The target is a HEAT repeat domain-containing protein from the Pseudomonas aeruginosa group.

Target sequence: MRSVEKLTQYEPTPDVLSSVRSALSDTDELVRLVSAEALGDWKDLSSESLLDNLLKDPDWLVRGEAAISLEKIGSQKNNRNY

Starting binder: PSEVDRLFELLSALIERLEASLRSGRRSGRELRRELAQGVIVSIVLAPRVAGDPEKRRRVAEMRERLRSLGRRIRRQ

The predicted pose of the binder on its target:
């Protein structure tokens, strides 16, 4: 079993989700960027309002990723709710 | 090995592979950003698990700085 492939399939426990949600307000823009991407990929509905706040982030890449992640989360909601 | 030790080994391998990929120029920016993201997530998961160990906290901080440097290089491409 390849160790790197196992980590790419790392499933978010409640503890991991909490840590990544908190990382959305990190002082490092790379941390904010990656956290936004992960929450979108995991389609974490609970982070939607936090991601919405990132649409006004000072870093333009963070703003773009927040929008992409919100679209991913909205796509999941649309498939279920509509 | 402990879960913390395993996570440190994985993070080291991810960073080393990213550094090698940037030297060779063989990987796409999208692939590099995806691997960088995995490294950053591992560091975020590690942080609370080593909060009580100053040496391991320093090690995580050092590895996070390497990731930040790699991120700047990847974004320039």
């Amino acid at each position: 079993m390849r160790s790197v492939e196992k980590l790419t399939q790392y499933e978010p426990t409640p503890d991991v989700l909490s840590s990544v949600r908190s990382a959305l307000s990190d002082t490092d823009e790379l941390v904010r960027l990656v956290s936004a991407e992960a929450l979108g990929d995991w389609k974490d509905l609970s982070s939607e309002s936090l991601l919405d706040n990132l649409l006004k982030d000072p870093d333009w890449l963070v703003r773009g990723e927040a929008a992409i992640s919100l679209e991913k989360i909205g796509s999941q909601k649309n498939n279920r709710n509509y | 090995p402990s879960e913390v030790d395993r996570l440190f080994e994985l993070l080291s391998a991810l960073i080393e592979r990213l550094e090698a990929s940037l030297r060779s120029g063989r990987r796409s920016g999208r692939e590099l950003r995806r691997e960088l993201a995995q490294g950053v997530i591992v560091s975020i998961v590690l942080a609370p698990r080593v909060a009580g160990d100053p040496e391991k906290r320093r090690r995580v901080a050092e590895m996070r700085e390497r990731l930040r440097s790699l991120g700047r290089r990847i974004r320039r491409q």

Every structure and binding outcome here comes from computation, not from experiment.

Q: What happens when the binder swaps I to T at position 41, in helix 2?

A: Predicted binding is reduced. Binder I41 rests against target V34, whereas the T41 variant has no reliably modelled pose. Threonine is smaller and more polar, so it probably covers this hydrophobic spot less well.

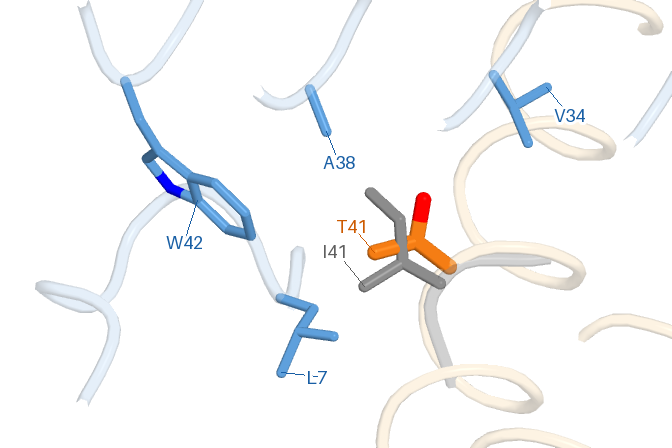
I to T at position 41, with the old side chain gray, the new one orange, and target L7, V34, A38 and W42 blue. These views use one predicted model apiece and draw its polar contacts as dashes; a bond that most other predictions lack is treated as absent in the text.

Q: How does I to Y at position 44, a turn further along, fare?

A: It ranks lower. Binder I44 nestles among target S19, V20, A23 and V31; with tyrosine, the binder's placement becomes uncertain. The site seems to suit a compact aliphatic side chain better than a long ring with a polar tip.

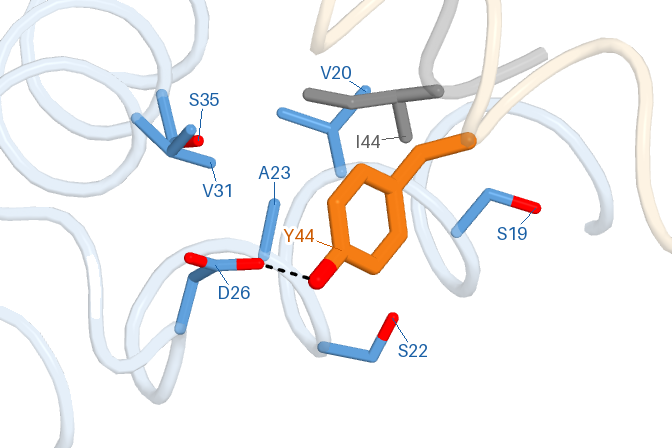
I to Y at position 44, with target residues including S19, V20, A23 and V31.

Q: What about R to Y at position 34, also in helix 2?

A: This swap reduces predicted binding. Binder R34 has no stable contact with the target, and the Y34 variant yields no trustworthy pose, so the contacts leave the loss unexplained.

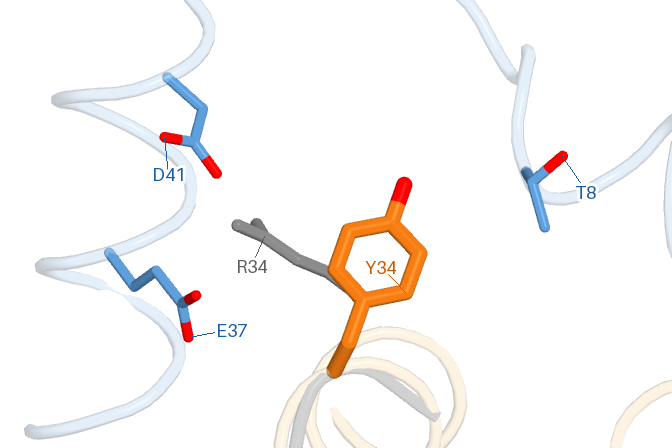
R to Y at position 34, laid onto the baseline pose, with target T8, E37 and D41.

Q: In helix 3, what does R to S at position 68 do?

A: Predicted binding is greatly improved, and this design becomes the baseline. Binder R68 lay against target D28, while S68 forms a hydrogen bond with it. A short hydroxyl side chain may meet the aspartate more neatly than a long, flexible arginine, despite arginine's complementary charge.

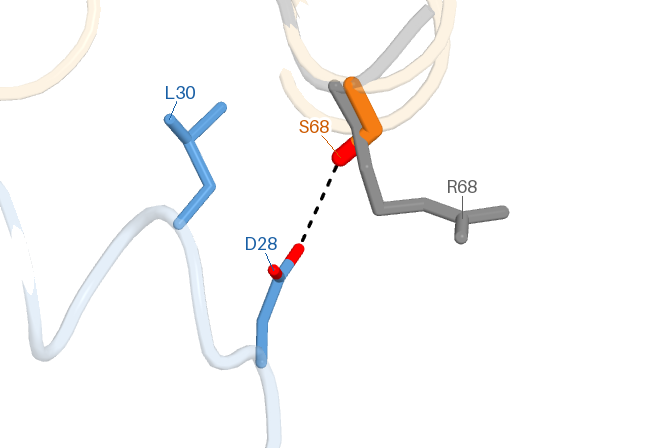
R to S at position 68, with target D28 and L30.

Q: With S68 carried forward, what follows from R to F at position 75, in helix 3?

A: The ranking is essentially unchanged, and the baseline stays. In that baseline, binder R75 only grazes target L61. F75 lies against target L30, L33 and L61, but the pose shifts, which may offset the value of the added hydrophobic contact.

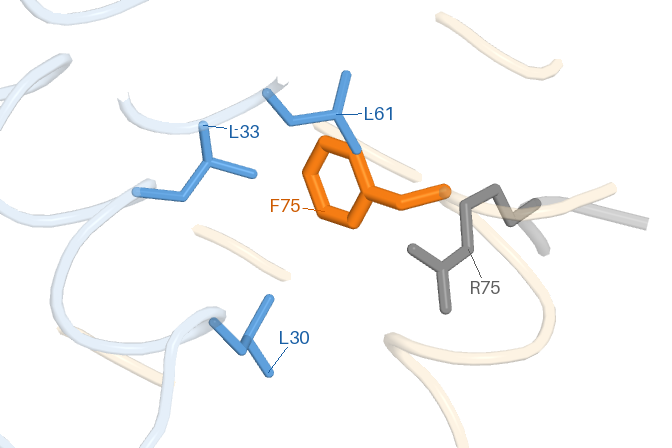
R to F at position 75, with target L30, L33 and L61.

Q: How does the design respond to Q to I at position 38, in helix 2?

A: It ranks far lower. Binder Q38 merely brushes target V4, yet with isoleucine no dependable pose emerges. So faint a contact does not account for so large a drop.

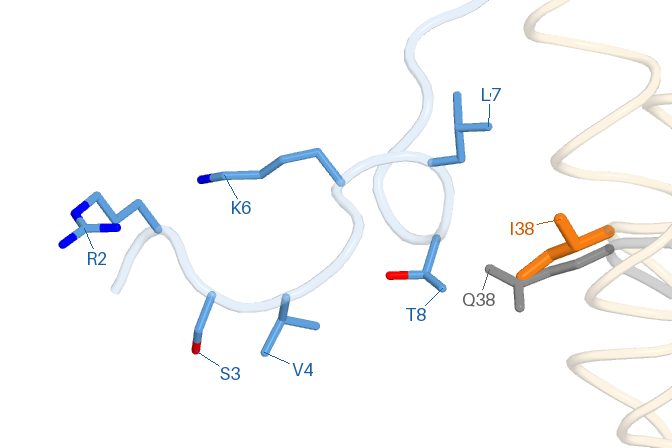
Q to I at position 38, with target residues including V4, L7 and T8.

Q: What comes of R to A at position 17, in helix 1?

A: Predicted binding is about the same, and the swap is not kept. Neither side chain holds a steady contact with the target. Elsewhere, binder R75 gains a salt bridge to target E29, without evident benefit.

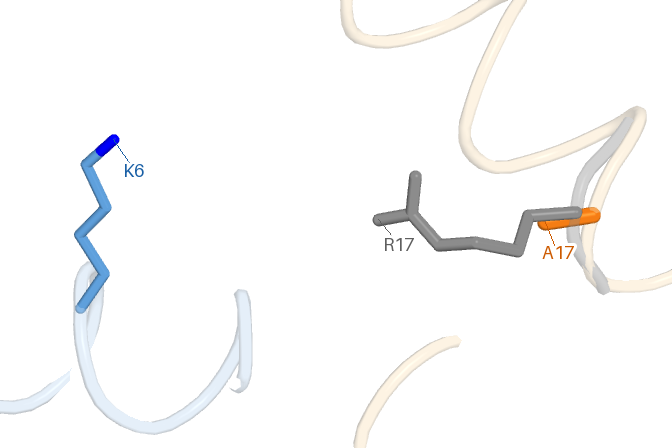
R to A at position 17, with target K6.

Q: What if helix 2 takes both V to I at position 40 and I to S at position 44?

A: Predicted binding is sharply reduced. Binder V40 touched target L30, V31 and V34, but I40 reaches only V31, and S44 gives up the patch that I44 covered. As the pose shifts, binder R64 loses its salt bridge to target D26 and its contact with V31, and binder S68 loses its hydrogen bond to target D28.

New contacts fail to compensate: binder L10 meets target L7, binder R33 meets target L30, and binder R17 hydrogen-bonds to the backbone of target E5. Lost hydrophobic bulk at position 44 is a plausible cause, but this trial cannot separate the swaps.

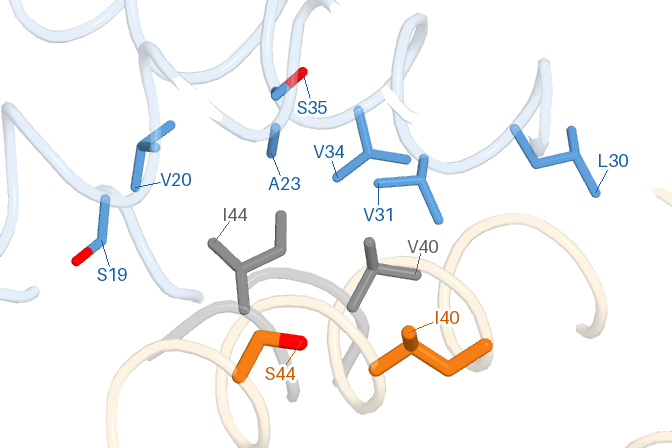
V to I at position 40 and I to S at position 44, with target residues including V20, A23, L30, V31 and V34.

Q: Where does R to K at position 34 leave the design?

A: It ranks lower than the baseline. The positive charge is preserved and neither side chain steadily engages the target, yet the pose moves. The contacts offer no clear reason.

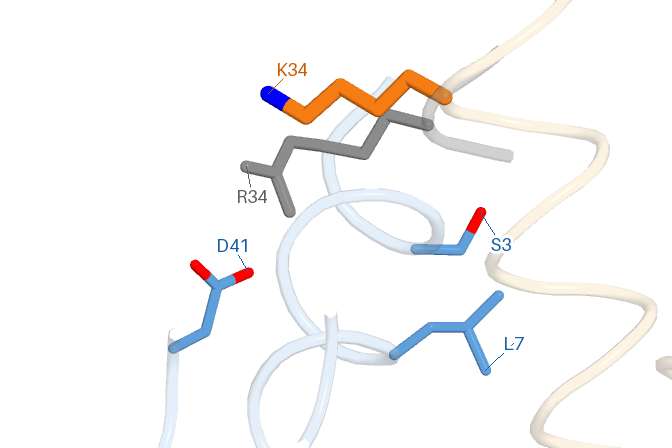
R to K at position 34, with target S3, L7 and D41.

Q: What is the effect of pairing L to W at position 36, in helix 2, with G to Y at position 71, in helix 3?

A: Predicted binding is improved, and both swaps join S68 in the baseline. Binder L36 touched target L30; W36 spans L30 and V34. Binder Y71 also reaches target L30, where glycine had no lasting contact. Meanwhile binder R33 gains a salt bridge to target E37, binder V40 lets go of target L30, and binder S68 loses its hydrogen bond to target D28. The broad rings probably cover the hydrophobic surface more fully, though neither can be credited alone.

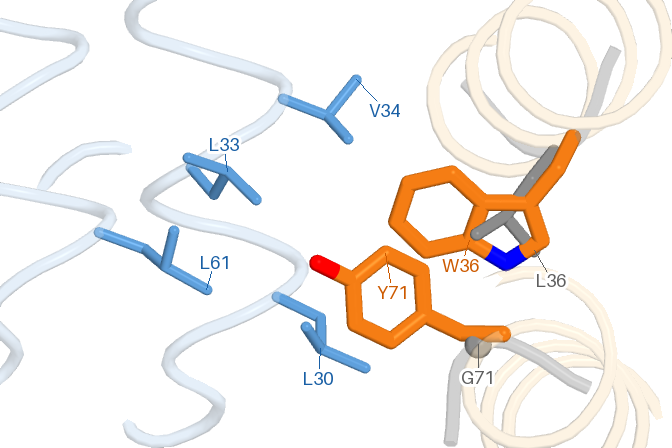
L to W at position 36 and G to Y at position 71, with target L30, L33, V34 and L61.

Q: How do R to E at position 34 and R to I at position 64, in helices 2 and 3, fare together?

A: The pair ranks far lower. Binder E34 skims target K6, where R34 had no steady partner. Binder R64 formed a salt bridge with target D26 and leaned on V31, and I64 does neither. That loss looks the likelier cause, although a paired trial cannot settle it.

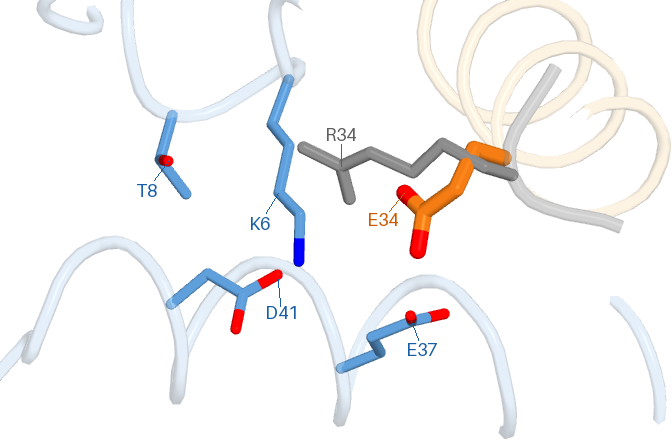
R to E at position 34, with target K6, T8, E37 and D41.

Q: And R to E at position 34 by itself?

A: Predicted binding is effectively unchanged, so the baseline keeps R34. Binder E34 makes only glancing contact with target S3 and L7. Glutamate is tolerated here, which points to position 64 as the source of the previous drop.

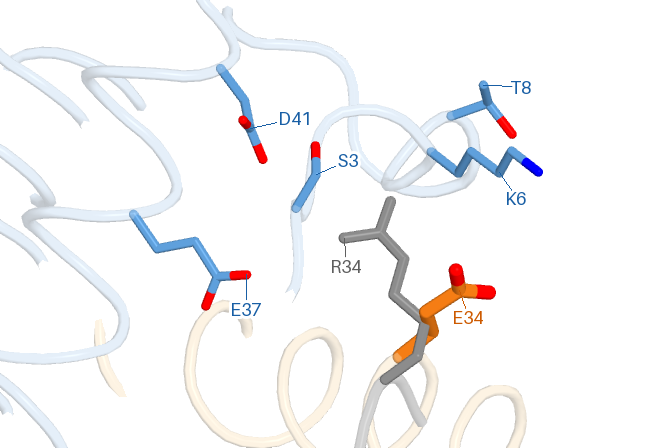
R to E at position 34, with target S3, K6, T8, E37 and D41.

Q: What happens when E to A at position 9, in helix 1, accompanies R to I at position 64?

A: There is a large reduction in predicted binding. Binder position 9 has no stable target contact before or after. I64 again lacks arginine's hold on target D26 and V31, and the binder adopts a different pose.

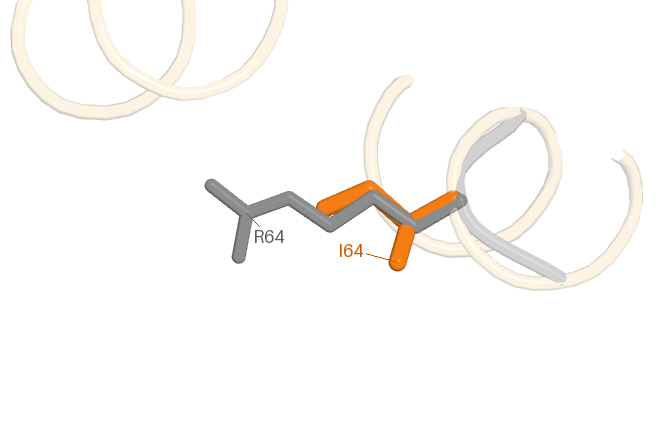
R to I at position 64, with the old binder laid onto the new pose and no target residue near enough to draw.

Q: What does R to I at position 64 do alone?

A: It ranks far lower, so this swap is enough to cause a large loss, and no reliable pose remains. Arginine probably fits because its charged tip pairs with target D26 while its hydrocarbon stem lies on V31. Isoleucine has neither the charge nor the reach.

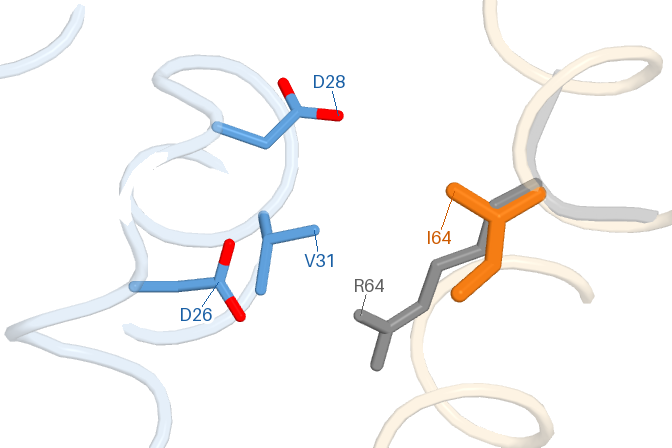
R to I at position 64, laid onto the baseline pose, with target D26, D28 and V31.

Q: How about S to D at position 21, in helix 1?

A: The ranking holds about level, and the swap is not carried forward. Neither residue makes a lasting target contact, which may be why the added charge matters little.

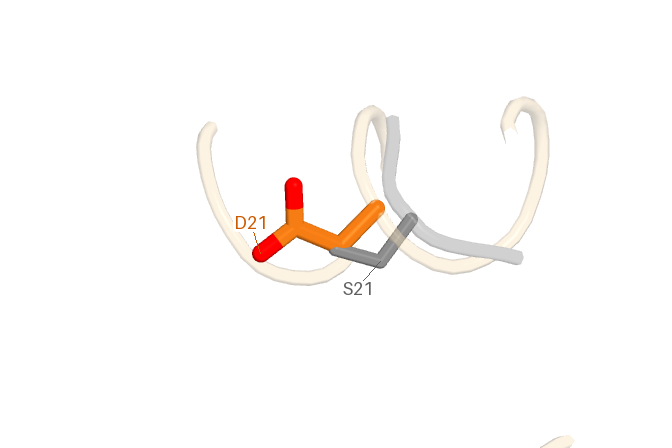
S to D at position 21, with no target residue near enough to draw.

Q: What results from R to F at position 33 together with R to G at position 49, both in helix 2?

A: Predicted binding is greatly reduced. Binder R33 had a salt bridge to target E37, and binder R49 lightly touched target D15 and S19; the variant cannot be placed with confidence. Phenylalanine cannot keep the charge pair, and glycine may loosen the helix, but each swap's share is unknown.

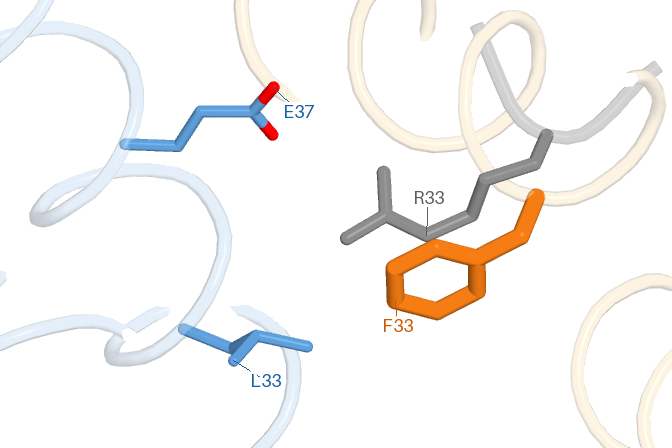
R to F at position 33, with target L33 and E37.

The best design overall ranks far higher than the start and has a confidently predicted interface. It carries L to W at position 36, R to S at position 68 and G to Y at position 71.

Final binder: PSEVDRLFELLSALIERLEASLRSGRRSGRELRREWAQGVIVSIVLAPRVAGDPEKRRRVAEMRERLSSLYRRIRRQ

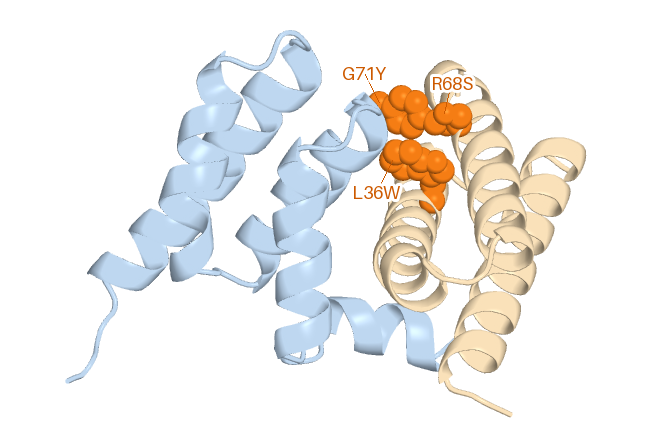
The final complex, with the target pale blue, the binder pale orange and the side chains that differ from the start as orange spheres.

The predictions favor a hydrophobic face on binder helix 2. There, W36, A37, V40 and I41 gather around target V34, with binder I41 also reaching target L7. Binder I44 sits among target S19, V20, A23 and V31, and binder V45 meets target V16. Isoleucine is preferred at binder positions 41 and 44, and the aromatic pair W36 and Y71 is favored over target L30.

Around this core, the predictions favor arginine at binder position 64, facing target D26, and less certainly at 33, facing target E37. Serine outranks arginine at position 68, although its hydrogen bond is absent from the final model, so its small size may be what helps.

They disfavor threonine at 41, tyrosine and probably serine at 44, isoleucine at 38 or 64, tyrosine or lysine at 34, and F33 combined with G49. Extra hydrophobic contact at position 75 and the swaps at 17 and 21 bring no predicted gain.